The target is the DUF3253 domain-containing protein from Methylobacteriaceae.

Target sequence: MTLTDSQRDALSALRAAGGEGAIDRHGGVVAAGERLPFLADTWLRLVTLGLVAGAGPLRIRLTAAGEVAVTPRGRKVDPRLLRTDNTPTPAHPGAE

Starting minibinder: SSLFYATLVVKSAMQSVTAENAEETVNSIKDEFLDDILKLFEKMVKAKGYKEALKYVNIARSKKSVKAKRKYMFKFLKMLAKEKAAQ

A model of the two together, with the target as the first chain:
Amino acid sequence: MTLTDSQRDALSALRAAGGEGAIDRHGGVVAAGERLPFLADTWLRLVTLGLVAGAGPLRIRLTAAGEVAVTPRGRKVDPRLLRTDNTPTPAHPGAE
Amino acid sequence: SSLFYATLVVKSAMQSVTAENAEETVNSIKDEFLDDILKLFEKMVKAKGYKEALKYVNIARSKKSVKAKRKYMFKFLKMLAKEKAAQ
């Protein structure tokens, strides 16, 4: 699948922010307290492509396909990471 | 741009609305987009065959005031969640 630069960058930004965000009133996405700098059209295209899907009231999330699409070439996504469980975003247990 | 926002909201809600999040969903939508969003919901639920939700979205579209539109959009979303779960 070939993505535009904006689509790839939006997926990467959403992934880096924990994989889920809220749709704001301007059609943007806020994730991890940060407004991601992408147009509503970019997010709509990602939803249409099945790489992002609804995850709650005005919320979106990376799909399994979205996780694969954002993964660098030559590296496989662990099948366990493709599950819909509450996969911990990188919460480091050594933060003491 | 308003069409992109309305379409994104509707697609997300069709996938993820529940009885528990319906009120928050209604309250998060700006007044100026209500008519566009209701129109898109009507098209989507008609295509899916959600007959009870279709009744409520059409009631909401028939109302003149924003307050009344939101009241019936809330009822629409709760019915949508119920009919979706039954499928």

The structures and effects on binding described here were all computed, so they are presumably reasonable guesses, but none was measured.

The first variant, F4→V, was predicted to bind far more tightly than the start, which had no convincing placement on the target. With valine at this position in helix 1, the binder settled into place, V4 resting against the target's helical residues A40 and D41. The phenyl ring may have been too bulky to let the helices meet. This variant became the running best.

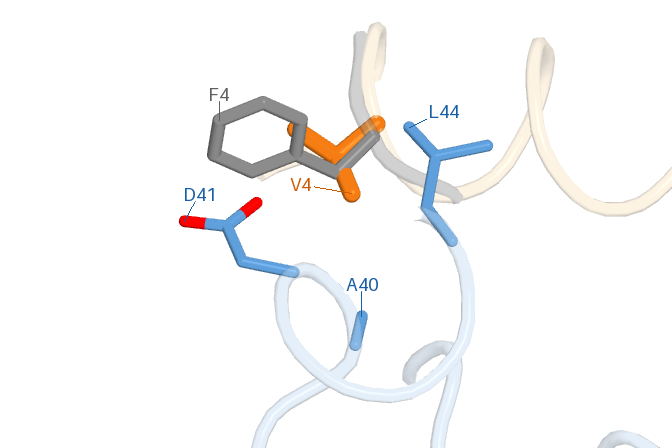
F4→V, with the old side chain in gray, the new one in orange and target residues A40, D41 and L44 in blue. Here and below, any dashes link polar atoms that lie close in one sampled model; the discussion ignores those that don't recur across predictions.

The S12→N variant probably bound much less strongly, going by the prediction. Serine, in helix 1, had only grazed the target's I23, V47, G54 and I60, and with asparagine the binder lost its defined position. I suspect that a polar amide was costly to bury in such a nonpolar patch.

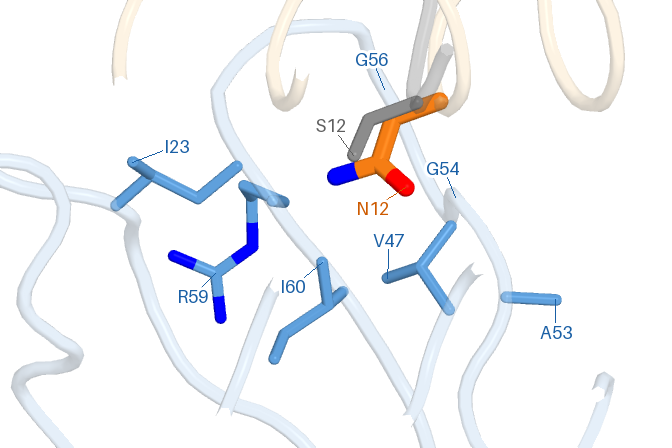
S12→N among target residues I23, V47, G54 and I60.

When the binder took on T25→V, the result was a large predicted loss of binding. The threonine, in helix 2, had merely brushed target P57, yet the valine variant could not be placed reliably. The two side chains are nearly the same shape, and so faint a contact did not explain the loss.

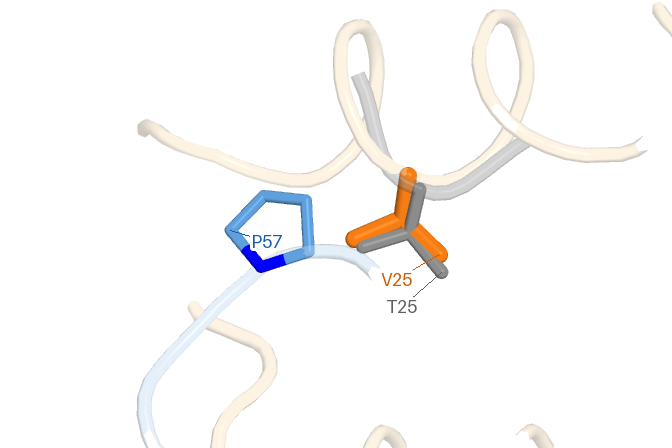
T25→V beside target P57.

As I read the prediction, L8→Y was a heavy loss for binding. From helix 1, leucine had nestled among the target's I23, G27, W43 and L44, whereas tyrosine left no credible complex. This hydrophobic site likely had little room for a rigid ring tipped with a hydroxyl.

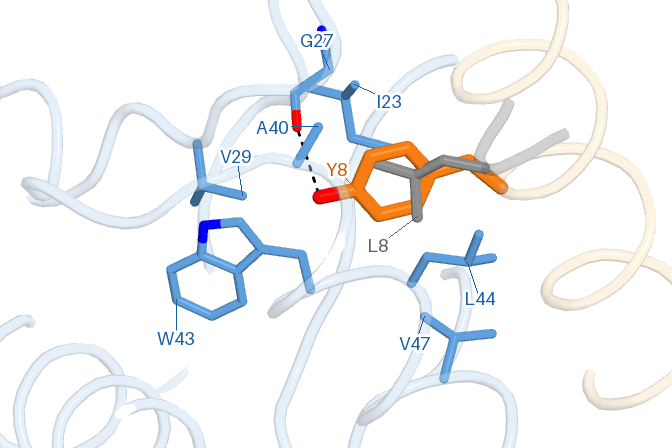
L8→Y with target residues I23, G27, W43 and L44.

With Y5→R, predicted binding moved downward. The tyrosine, also in helix 1, had lain against target I23, R25 and G27. Arginine hydrogen-bonded to the backbone of target D24 and R25 and lay along the R25 to G27 stretch, but gave up I23. The new bonds apparently did not repay losing the ring and bringing a positive charge near R25.

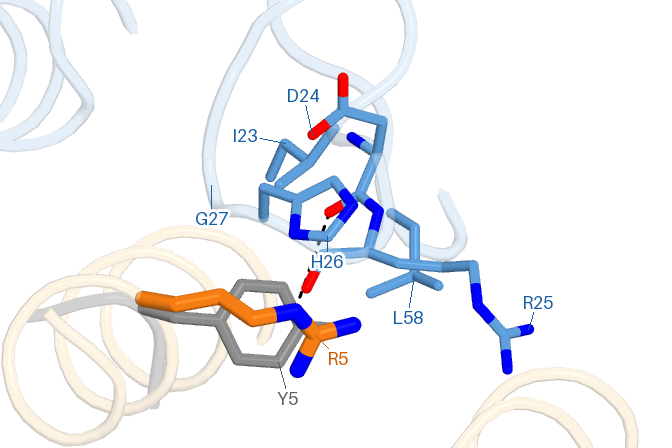
Y5→R alongside target residues I23 through G27.

Set against the running best, the N21→S variant was modelled as binding far more weakly. This binder loop asparagine had leaned on target P57, and serine left the binding arrangement uncertain. Perhaps the shorter side chain could neither reach the proline nor support its own loop.

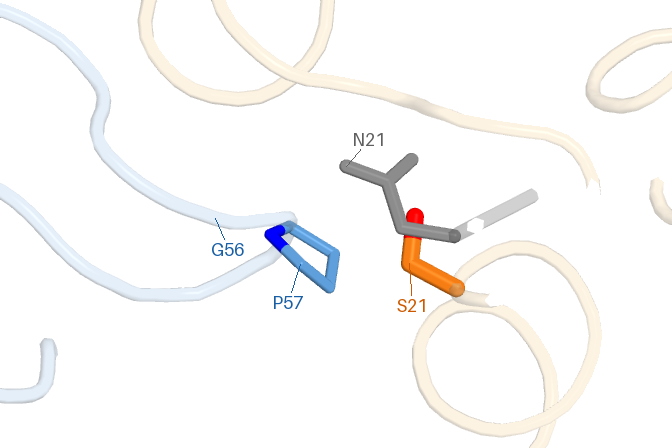
N21→S near target G56 and P57.

The Q15→V variant was expected to bind much less strongly. Glutamine had reached from helix 1 to cover target A53 and hydrogen-bond to the backbone of G54. With valine, which is shorter and cannot make that bond, no clear docking emerged.

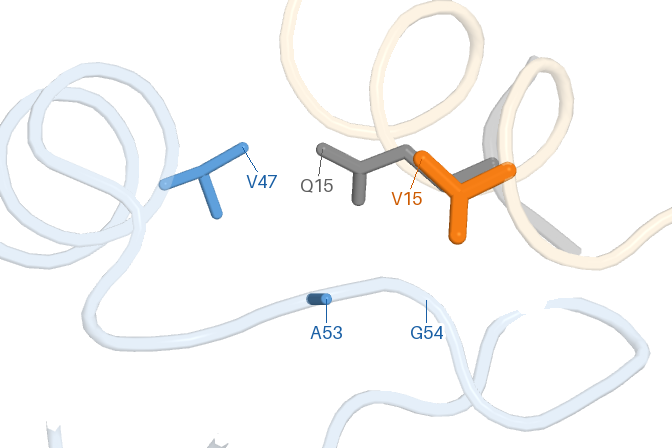
Q15→V with target residues V47, A53 and G54.

Giving the binder S16→M brought a steep fall in computed binding. The helix 1 serine had sat against target G54 and A55, hydrogen-bonded to the backbone of G56. Methionine gave no dependable placement, plausibly because a long side chain without a hydroxyl did not fit so near the target's main chain.

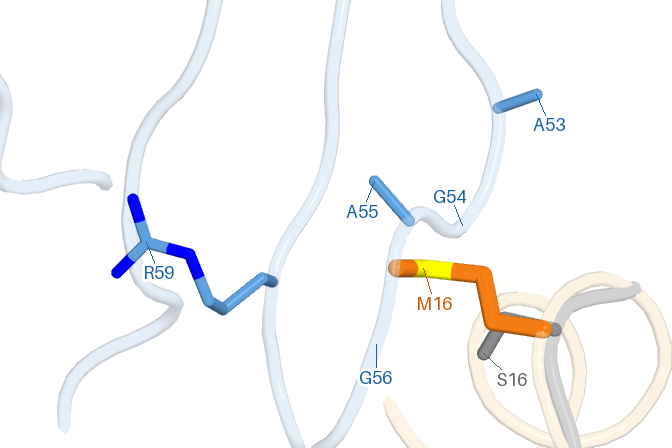
S16→M, laid onto the earlier design's pose, with target residues G54, A55 and G56.

To my eye, S28→Y was a major loss for modelled binding. Serine in helix 2 had rested on target L58, and with tyrosine the complex became ill-defined. An aromatic ring can pair well with leucine, but there may have been no space for one here.

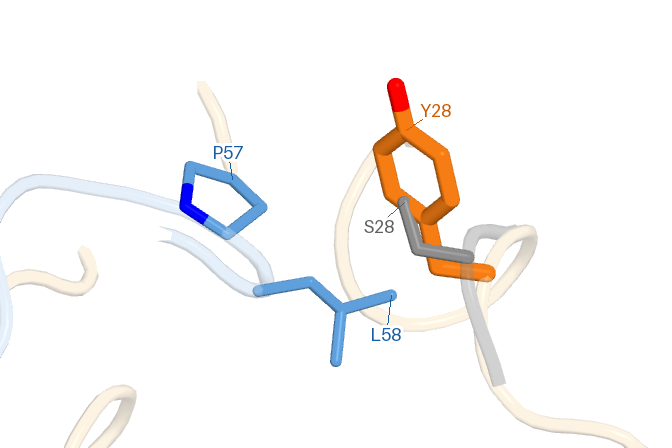
S28→Y next to target P57 and L58.

For S16→T, the predicted direction was sharply downward. Serine's fit against target G54 and A55 and its bond to G56 again gave way to an uncertain placement. Threonine keeps a hydroxyl, so this result and the methionine one together suggested a site too tight for even an extra methyl group.

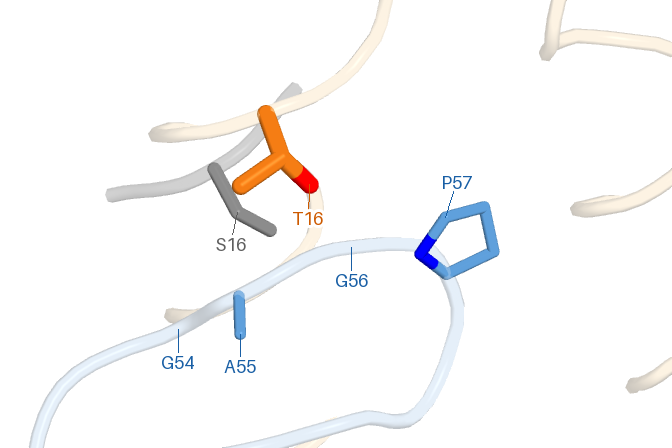
S16→T beside target residues G54 through P57.

Compared with the running best, the S12→V variant was predicted to bind more tightly. Valine made real contact with target I23, G54 and I60, which serine had only skimmed. Elsewhere, binder S16 closed onto target G56, while binder Y5 let go of target I23. A compact nonpolar group seemed to suit this patch as asparagine had not, and the substitution was carried forward with V4.

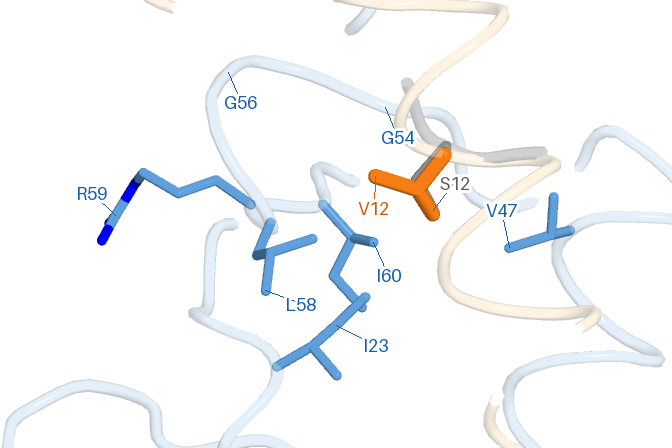
S12→V among target residues I23, V47, G54 and I60.

The L8→I variant probably bound less strongly, as modelled. Isoleucine kept target I23 and L44 and picked up G27 and A40, but lost W43, and binder V12 slipped off target I60. Taken with the tyrosine result, this implied that the site depended on leucine's shape as well as its hydrophobicity.

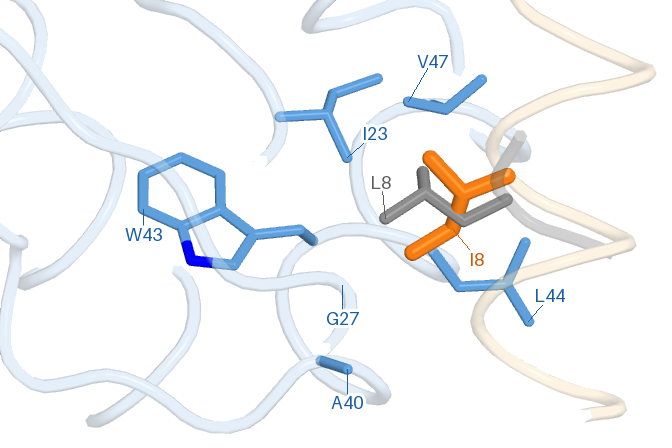
L8→I with target residues I23, G27, A40, W43 and L44.

Once the binder carried Y5→Q, the result was a loss of predicted binding. Tyrosine had covered target R25 and G27; glutamine touched H26 and G27 and hydrogen-bonded to the H26 backbone. As with arginine, backbone hydrogen bonding seemed a poor exchange for the broad aromatic surface.

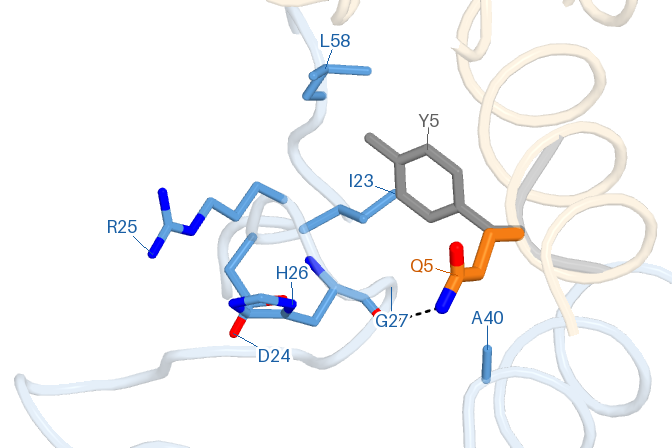
Y5→Q alongside target R25, H26 and G27.

The way I saw it, Q15→A was a large loss for computed binding. Alanine gave up target A53 and the backbone bond to G54, which it now scarcely reached, and binder V12 lost target I60. Both replacements at position 15 thus pointed to a need for glutamine's length and polar tip.

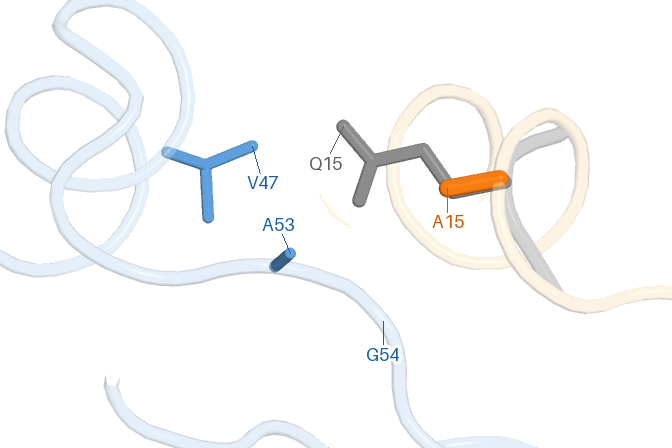
Q15→A with target residues V47, A53 and G54.

With T7→M, predicted binding stayed about level. Threonine and methionine each lay against target L44 from helix 1, and the longer side chain found no new partner. The running best kept its threonine.

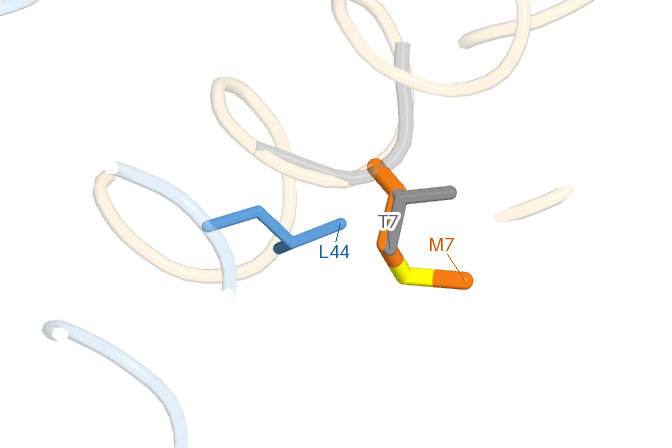
T7→M beside target L44.

Next to the running best, the K30→E variant was computed to bind more tightly. This binder loop lysine had lain against target R25, putting like charges together. Glutamate kept the contact and added a salt bridge, presumably turning repulsion into attraction. E30 joined the running best.

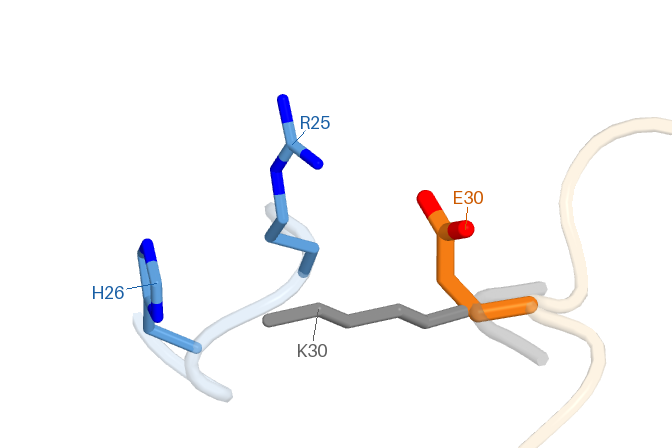
K30→E near target R25 and H26.

The V12→F variant was expected to bind far less strongly. Phenylalanine kept valine's contacts with target I23, G54 and I60, dropped L58 and reached V47, A53 and R59. Binder Y5 gained target I23 and D24, and binder E32 formed a salt bridge with target R25. However, the binder's L8, Q15 and S16 lost their packing against target W43, A53 and G54, respectively. I inferred that the ring had wedged helix 1 out of its seat.

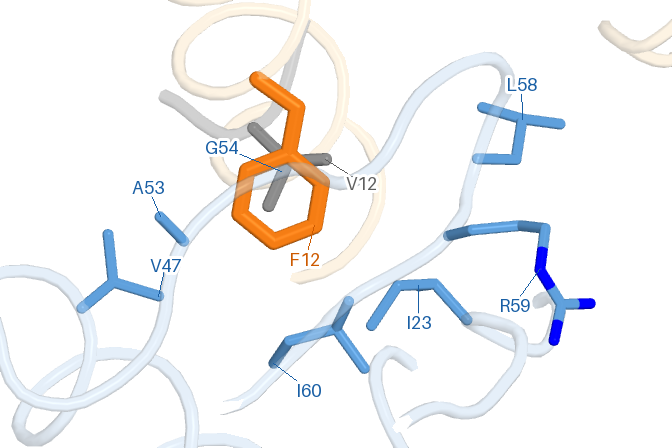
V12→F among target residues I23, V47, A53, G54, R59 and I60.

When the binder took on I29→Y, the result was an improvement in predicted binding. The loop isoleucine had made no lasting contact with the target, and tyrosine only grazed target L58, while binder V12 lost target L58 and I60. These contacts did not account for the gain, but the substitution was kept.

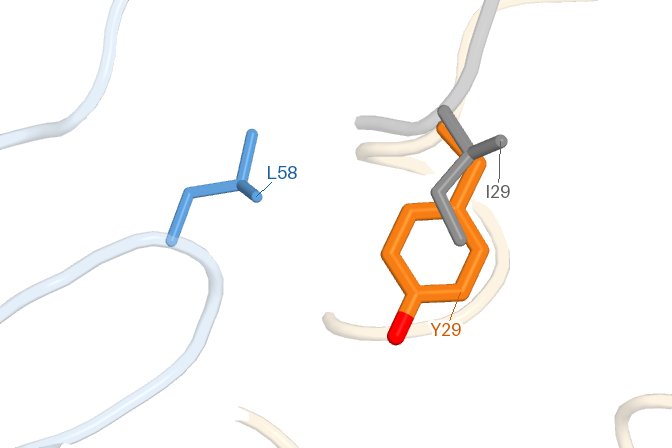
I29→Y near target L58.

The best design overall was therefore F4→V + S12→V + I29→Y + K30→E, with a confidently modelled interface and far better predicted binding than the start.

Final sequence: SSLVYATLVVKVAMQSVTAENAEETVNSYEDEFLDDILKLFEKMVKAKGYKEALKYVNIARSKKSVKAKRKYMFKFLKMLAKEKAAQ

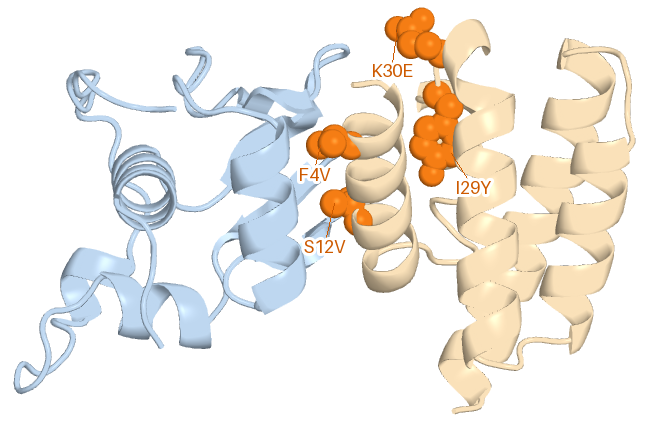
The whole final complex, with the target in pale blue, the binder in pale orange and the side chains that differ from the start as orange spheres.

For this target, the predictions favored an interface carried mainly by binder helix 1, with closely sized nonpolar side chains: V4 against target A40, D41 and L44, L8 against target I23, W43 and L44, and V12 against target I23 and G54. Beside these, they favored aromatic Y5 over target R25 and G27, a long polar Q15 bonded to the target's G54 backbone, and a very small S16 bonded to its G56 backbone. The binder's T7, V9 and K11 added packing, with position 7 also tolerating methionine, while its N21, E24 and S28 met the target's P57 and L58 loop.

The predictions also preferred glutamate at binder position 30, near target R25, and tyrosine at 29, although neither was among the firm contacts of the final complex. On the binder, they argued against aromatic bulk at 4, 8, 12 or 28, isoleucine at 8, a polar residue at 12 and anything larger than serine at 16. They likewise disfavored shortening Q15 or N21, replacing T25 with valine, and trading the ring of Y5 for a flexible polar side chain.